Side-chain recognition between a minibinder and a Cellulomonas DUF1801 protein

The target, a DUF1801 domain-containing protein from an unclassified Cellulomonas: MAENVEEYLETFEPDVQGILQSVRLAIHRGVPGASEEIHEGVPAILLGDRCAFHFGGTAHDVRLSPVPHFDGPLEADVSRYRADDDAVCFLYTEDVPYELIQHLASAIGAQHLETQQPTV

The starting 86-residue minibinder: GEEEKEEERRKLIREMMKILEEIAEEMPEWRIPAKIVLRFIKKYLKKGKSVKSIILLVKNFARMLYEEDEEAAEKLLELAERLAAQ

Predicted structure:
């Protein structure tokens, strides 16, 4: 079992590693200051001590989860990539939309920052 | 020949690494992304990893960088295109 995200990504075929590393780049651009851990065998993206979402590879695609439903144009862009269990999936054999992934990560990160503000 | 092509590829990759190292040192918010790319490239030099994946990763990094440092982004894209032409 991989103990860190770099080890995890190294288990994939070389061409897939480039795609997964590019997804990882997009996530870090969308959520500056995020950290990474391995949770239950998959990469987790953390804001402070809280896990915001996971990403990982299958034989055919890269998956981010959970991705909440959005109320605006981001949802329209995301909808064709949605799968079960609030996951979004991007096939390795198609053009992976790294700018959309950056925006998804940013939107998820913004929601987590709002829940971190103290009230009363 | 083929030795000259490999030498040119290594030269292009070293130029990419120099730019990435400067970004990691000078632009704190880009340090993690730049180090991700650097680590992947360094493994190519040791293990002969996929040039296609290096090209993809560098191009994606440069596209994200463009609004923050257009000059560095354009140089990285140029190097990636030259690497792809090998």
């Amino acid at each position: 079992m991989a103990e860190n995200v770099e080890e995890y990504l190294e288990t994939f075929e070389p061409d897939v590693q480039g795609i997964l590393q590019s997804v990882r780049l997009a996530i870090h651009r969308g959520v500056p200051g995020a950290s990474e851990e391995i949770h239950e065998g998959v990469p987790a993206i953390l804001l402070g001590d809280r896990c915001a979402f996971h990403f990982g590879g299958t034989a055919h695609d890269v998956r981010l989860s959970p991705v909440p439903h959005f109320d605006g144009p981001l949802e329209a862009d995301v909808s064709r990539y949605r799968a079960d269990d609030d996951a979004v999936c991007f096939l390795y054999t198609e053009d992976v939309p790294y700018e959309l992934i950056q925006h998804l990560a940013s939107a998820i990160g913004a929601q987590h920052l709002e829940t971190q503000q103290p009230t009363v | 020949g083929e030795e000259e092509k490999e030498e040119e590829r290594r030269k292009l990759i070293r130029e990419m690494m120099k730019i990435l190292e400067e970004i990691a040192e000078e632009m704190p918010e880009w340090r993690i992304p730049a180090k991700i790319v650097l680590r992947f490239i360094k493994k190519y030099l040791k293990k002969g990893k996929s040039v296609k994946s290096i090209i993809l990763l560098v191009k994606n990094f440069a596209r994200m960088l463009y609004e923050e440092d257009e000059e560095a982004a354009e140089k990285l894209l140029e190097l990636a295109e030259r690497l792809a032409a090998q």

The site was helical, running from target E6 and E10 through D15, S22 and L25 to R29, with Y98 nearby. The binder met it with its second and third helices and the loop between them. Every structure and outcome described here was computed, not measured. Each variant was made from the incumbent, the best design so far, and compared with it. Residues belong to the binder unless marked as the target's.

1. The first variant changed I to E at position 36, S to N at 50 and L to I at 57. I36 had rested against target R24 and L25, S50 had hydrogen-bonded to target D15, and L57 had contacted target Q21, S22 and L25. Predicted binding was far weaker, with no reliable pose. Placing a charge beside target L25 was one possible cost.

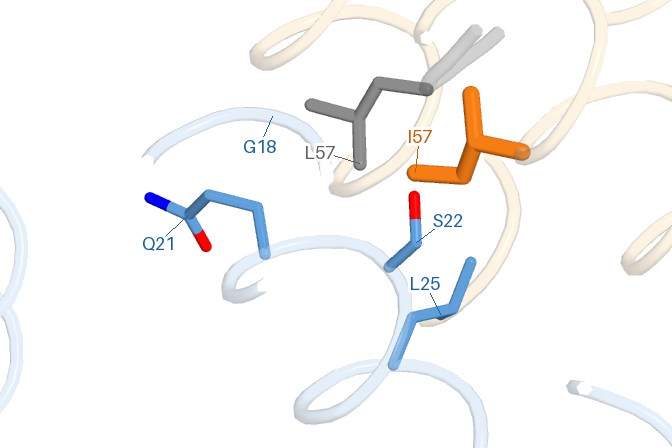
L to I at position 57 near target Q21, S22 and L25, with the old side chain gray, the new one orange and target residues blue. Each close-up shows one of several predicted models, with close polar atoms joined by dashes; only those that persist from model to model count as bonds in the text.

2. F to D at position 40, K to V at 43 and N to H at 60 came together. F40 had lain against target Q17 and Q21, K43 had formed salt bridges with target E6 and E10, and N60 had hydrogen-bonded to target S22 and touched Y98. A large predicted loss followed, and the pose was uncertain. Removing a positive charge and adding a negative one probably suited this acidic end poorly.

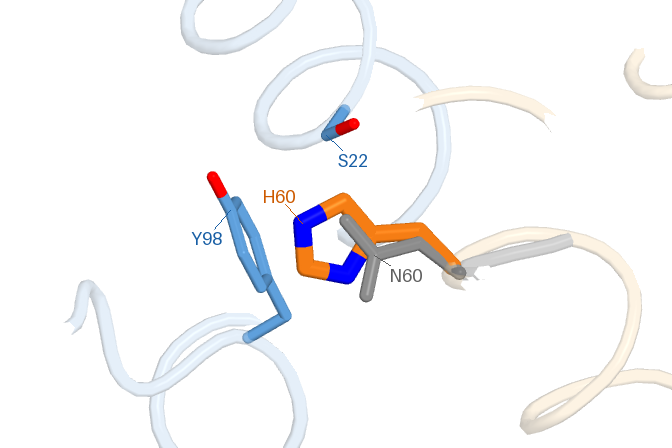
N to H at position 60, overlaid on the earlier pose, with target S22 and Y98.

3. The mutations were W to M at position 30, I to Q at 32 and L to N at 57, where the old residues had contacted target R29, H28 and the Q21–L25 stretch, respectively. The variant was predicted to bind far more weakly. Q32 hydrogen-bonded to target H28, and N57 to target G18 and S22, but M30 made no lasting contact, and both positions 57 and 61 lost target L25. Hydrogen bonds apparently did not replace nonpolar packing.

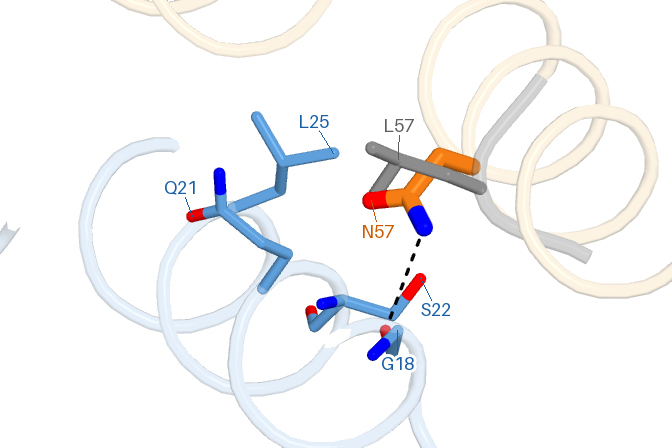
L to N at position 57, with target G18, Q21, S22 and L25.

4. F to Y at position 61 altered a ring that lay against target L25. This was computed to be strongly unfavorable. Y61 still touched the same leucine, so the contacts did not explain the result; the site may tolerate a polar group poorly.

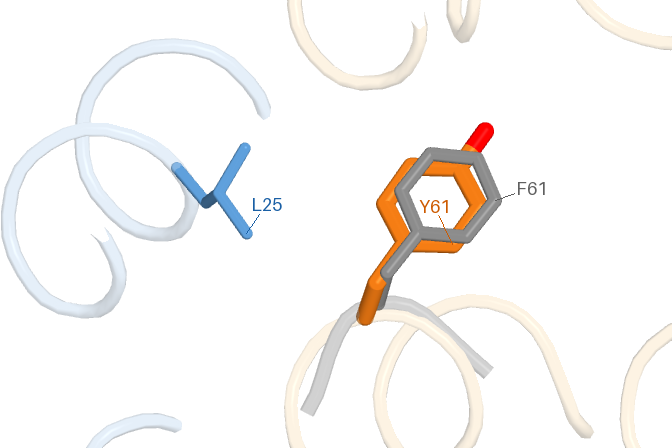
F to Y at position 61, with target L25.

5. The same contact with target L25 was tested by F to D at position 61. Predicted binding was much weaker, and no dependable pose emerged. Like the tyrosine result, this suggested a preference for a wholly nonpolar side chain.

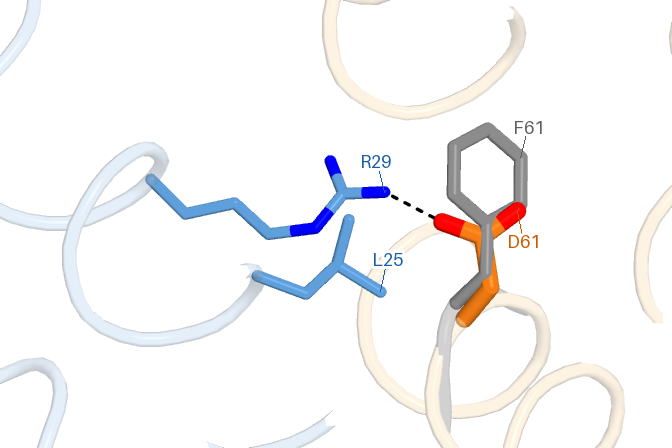
F to D at position 61, with target L25 and R29.

6. This variant combined W to D at position 30, P to I at 33 and K to H at 43. W30 had leaned on target R29, P33 had grazed target L25 and R29, and K43 had paired with target E6 and E10. The predicted loss was large, the placement unreliable. Losing the indole or the lysine's charge could have contributed.

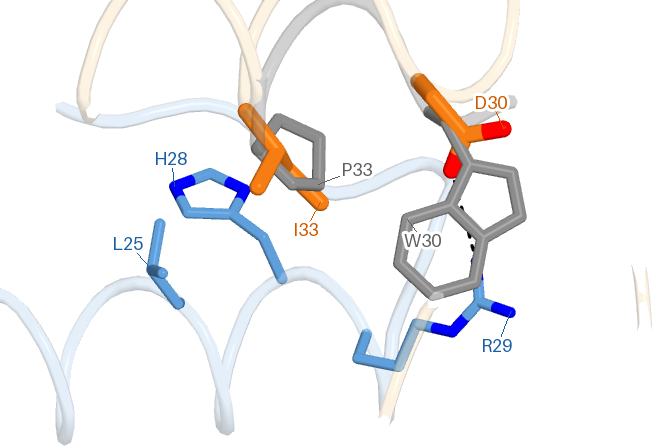
P to I at position 33 and W to D at 30, with target L25, H28 and R29.

7. F to M at position 40 accompanied K to Y at 52 and L to M at 56. F40 had covered target Q17 and Q21, K52 had brushed target D15, and L56 had met target I19. The combination was computed to be highly unfavorable. Y52 rested on target D15, M56 added target G18, and P33 reached target H28, but M40 kept only target Q21. Losing the ring may have outweighed these additions.

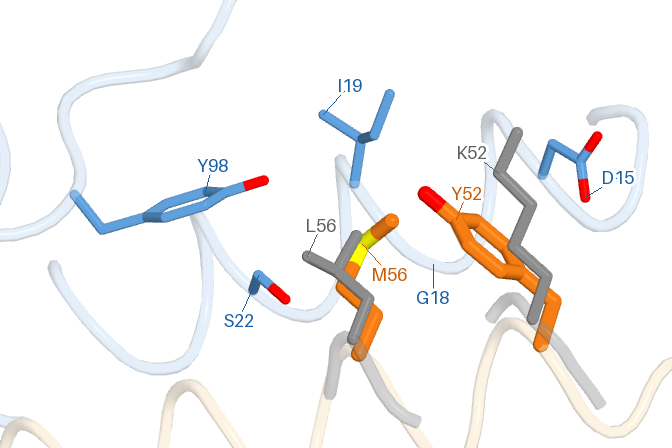
L to M at position 56 and K to Y at 52, with target D15, G18 and I19.

8. K to A at position 43 and L to R at 57 replaced the partner of target E6 and E10 and a central contact with target Q21, S22 and L25. The variant was predicted to bind much more weakly and could not be placed with confidence. Lost salt bridges and a buried charge were both plausible causes.

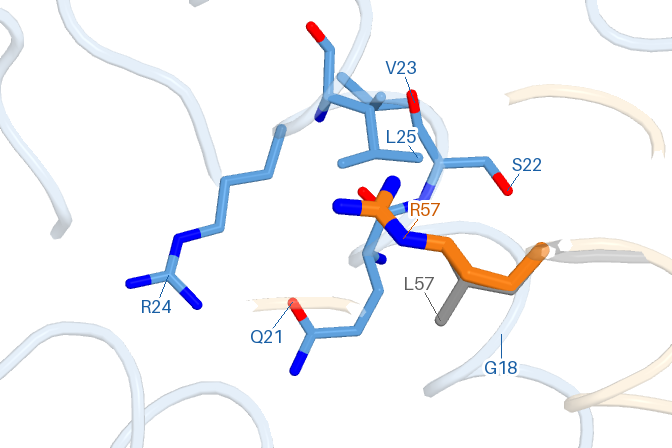
L to R at position 57, overlaid on the earlier pose, with target Q21, S22 and L25.

9. Next came E to R at position 29, K to M at 43 and L to M at 57. E29 had made a backbone hydrogen bond to target R29; K43 and L57 had held the contacts just described. A large predicted loss resulted, without a trustworthy pose. Repulsion from target R29 or the uncharged position 43 might have been responsible.

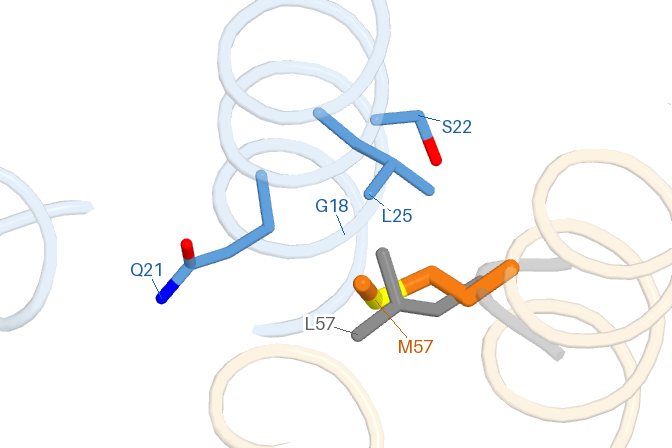
L to M at position 57, with target Q21, S22 and L25.

10. I to S at position 32 and M to T at 64 changed residues touching, respectively, target H28 and target L25, A26 and R29. Predicted binding was far weaker and the arrangement doubtful. Both replacements were smaller and more polar, and probably covered less surface.

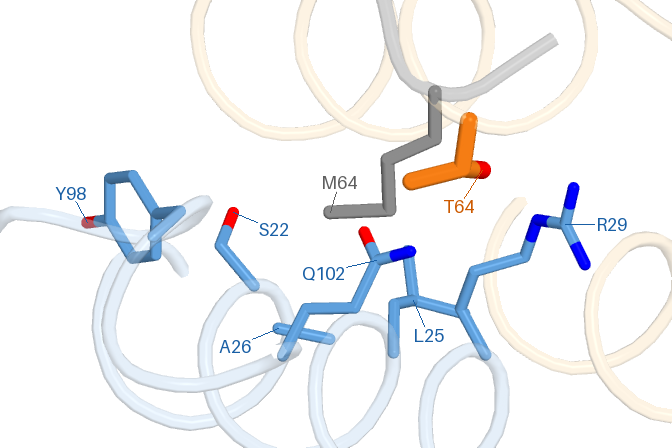
M to T at position 64, with target L25, A26 and R29.

11. I to Y at position 36 stood alone, at a contact with target R24 and L25. It was computed to be strongly unfavorable, leaving no credible pose. Together with the earlier glutamate variant, this suggested a need for a compact, nonpolar side chain.

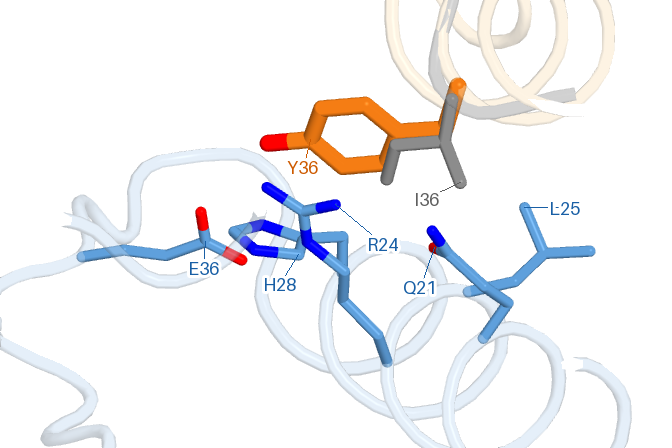
I to Y at position 36, with target R24, L25 and H28.

12. K to R at position 43, K to N at 49 and K to R at 52 affected the salt bridges with target E6 and E10, a hydrogen bond to target Q17 and a glancing contact with target D15. The variant was predicted to bind more tightly and became the incumbent. R43 kept both bridges and hydrogen-bonded to target Q17, which N49 released, while R52 bridged to target D15. Arginine's multiple hydrogen-bond donors may have helped, although R39 now lay near the like-charged target R24.

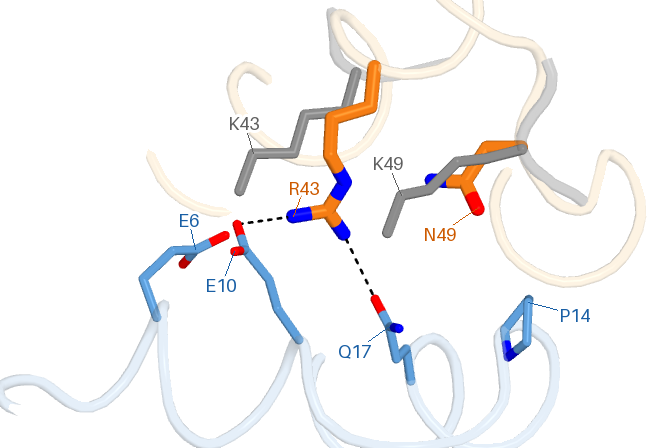
K to R at position 43 and K to N at 49, with target E6, E10 and Q17.

13. R to K at position 52, at the bridge to target D15, was paired with I to V at 55, which had no steady target contact. The result was a predicted gain, and both were carried forward. K52 only skimmed target D15, V55 stayed off the interface, and the bridge to target E6 passed from R43 to R39. These contacts did not explain the gain, but the D15 bridge was evidently dispensable.

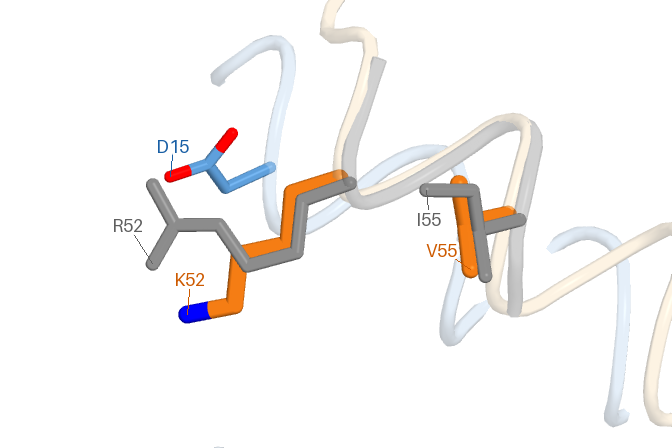
R to K at position 52 and I to V at 55, with target D15.

14. P to L at position 33 changed a residue that by now rested on target L25 and R29. Predicted binding was stronger, making this the incumbent. L33 kept both contacts and added target H28, although R43 lost its bridge to target E10. Leucine probably filled the space better and may have steadied the helix.

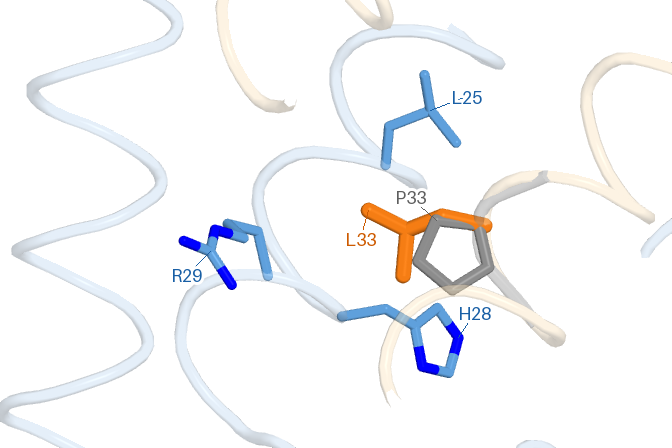
P to L at position 33, with target L25, H28 and R29.

15. F to S at position 40 joined M to F at 64. F40 had contacted target Q17 and Q21, and M64 target L25, A26 and R29. The variant was predicted to bind more weakly. F64 additionally reached target Y98 and Q102, and R43 and K52 regained salt bridges, but S40 scarcely met target Q21 and I32 left target H28. The missing ring at 40 was a plausible cause.

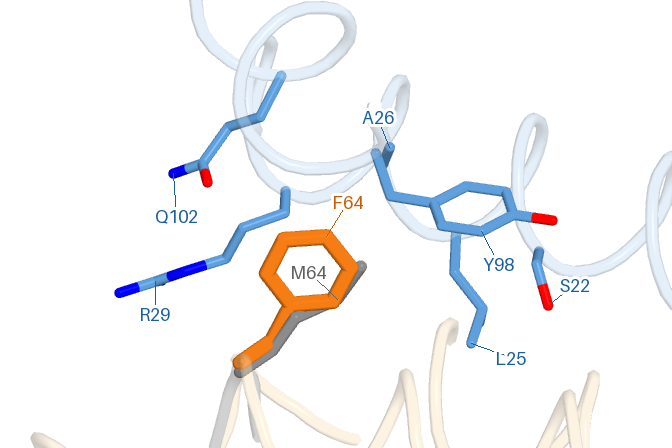
M to F at position 64, with target L25, A26, R29, Y98 and Q102.

16. The mutations were L to I at position 33, F to S at 40 and S to F at 53. L33 had touched target L25, H28 and R29, F40 target Q17 and Q21, and S53 had hydrogen-bonded to the target backbone at P14, D15 and G18. The predicted loss was large. I33 kept the same partners, S40 hydrogen-bonded to target Q21, and F53 rested on target P14 and G18. The backbone bonds vanished, as did those from R43 and S50 to target Q17 and D15, suggesting that bulk at 53 disrupted a polar network.

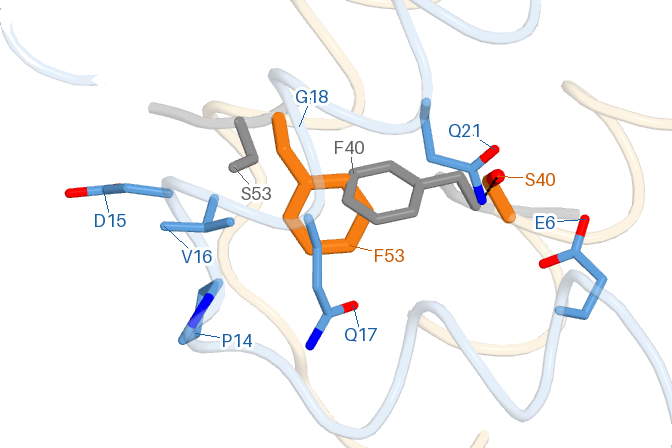
S to F at position 53 and F to S at 40, with target P14, D15, Q17, G18 and Q21.

The best design was variant 14, which carried L33, R43, N49 and V55. It had a confidently modelled interface and was predicted to bind far more tightly than the start.

Its sequence: GEEEKEEERRKLIREMMKILEEIAEEMPEWRILAKIVLRFIKRYLKKGNSVKSIVLLVKNFARMLYEEDEEAAEKLLELAERLAAQ

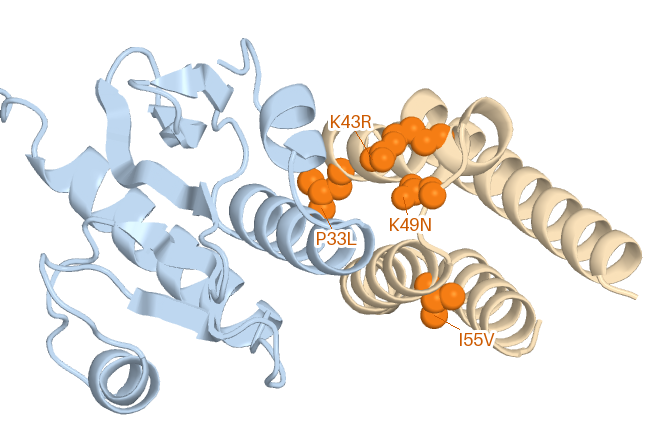
The final complex, with the target pale blue, the binder pale orange and side chains differing from the start as orange spheres.

The predictions favored nonpolar packing around target L25 from L33, I36, V37, L57, F61 and M64, flanked by W30 and I32 against target R29 and H28. Single mutations supported leucine over proline at 33, isoleucine over tyrosine at 36, and phenylalanine over tyrosine or aspartate at 61.

Less certain preferences, drawn from combined mutations, were a ring at 40, small hydrogen-bonding residues at 50, 53 and 60, and a positive side chain at 43. R39, R43 and K47 faced target E6 and E10, although individual salt bridges came and went. The predictions argued against polar groups beside target L25, bulk at 53, and trading established packing for extra hydrogen bonds.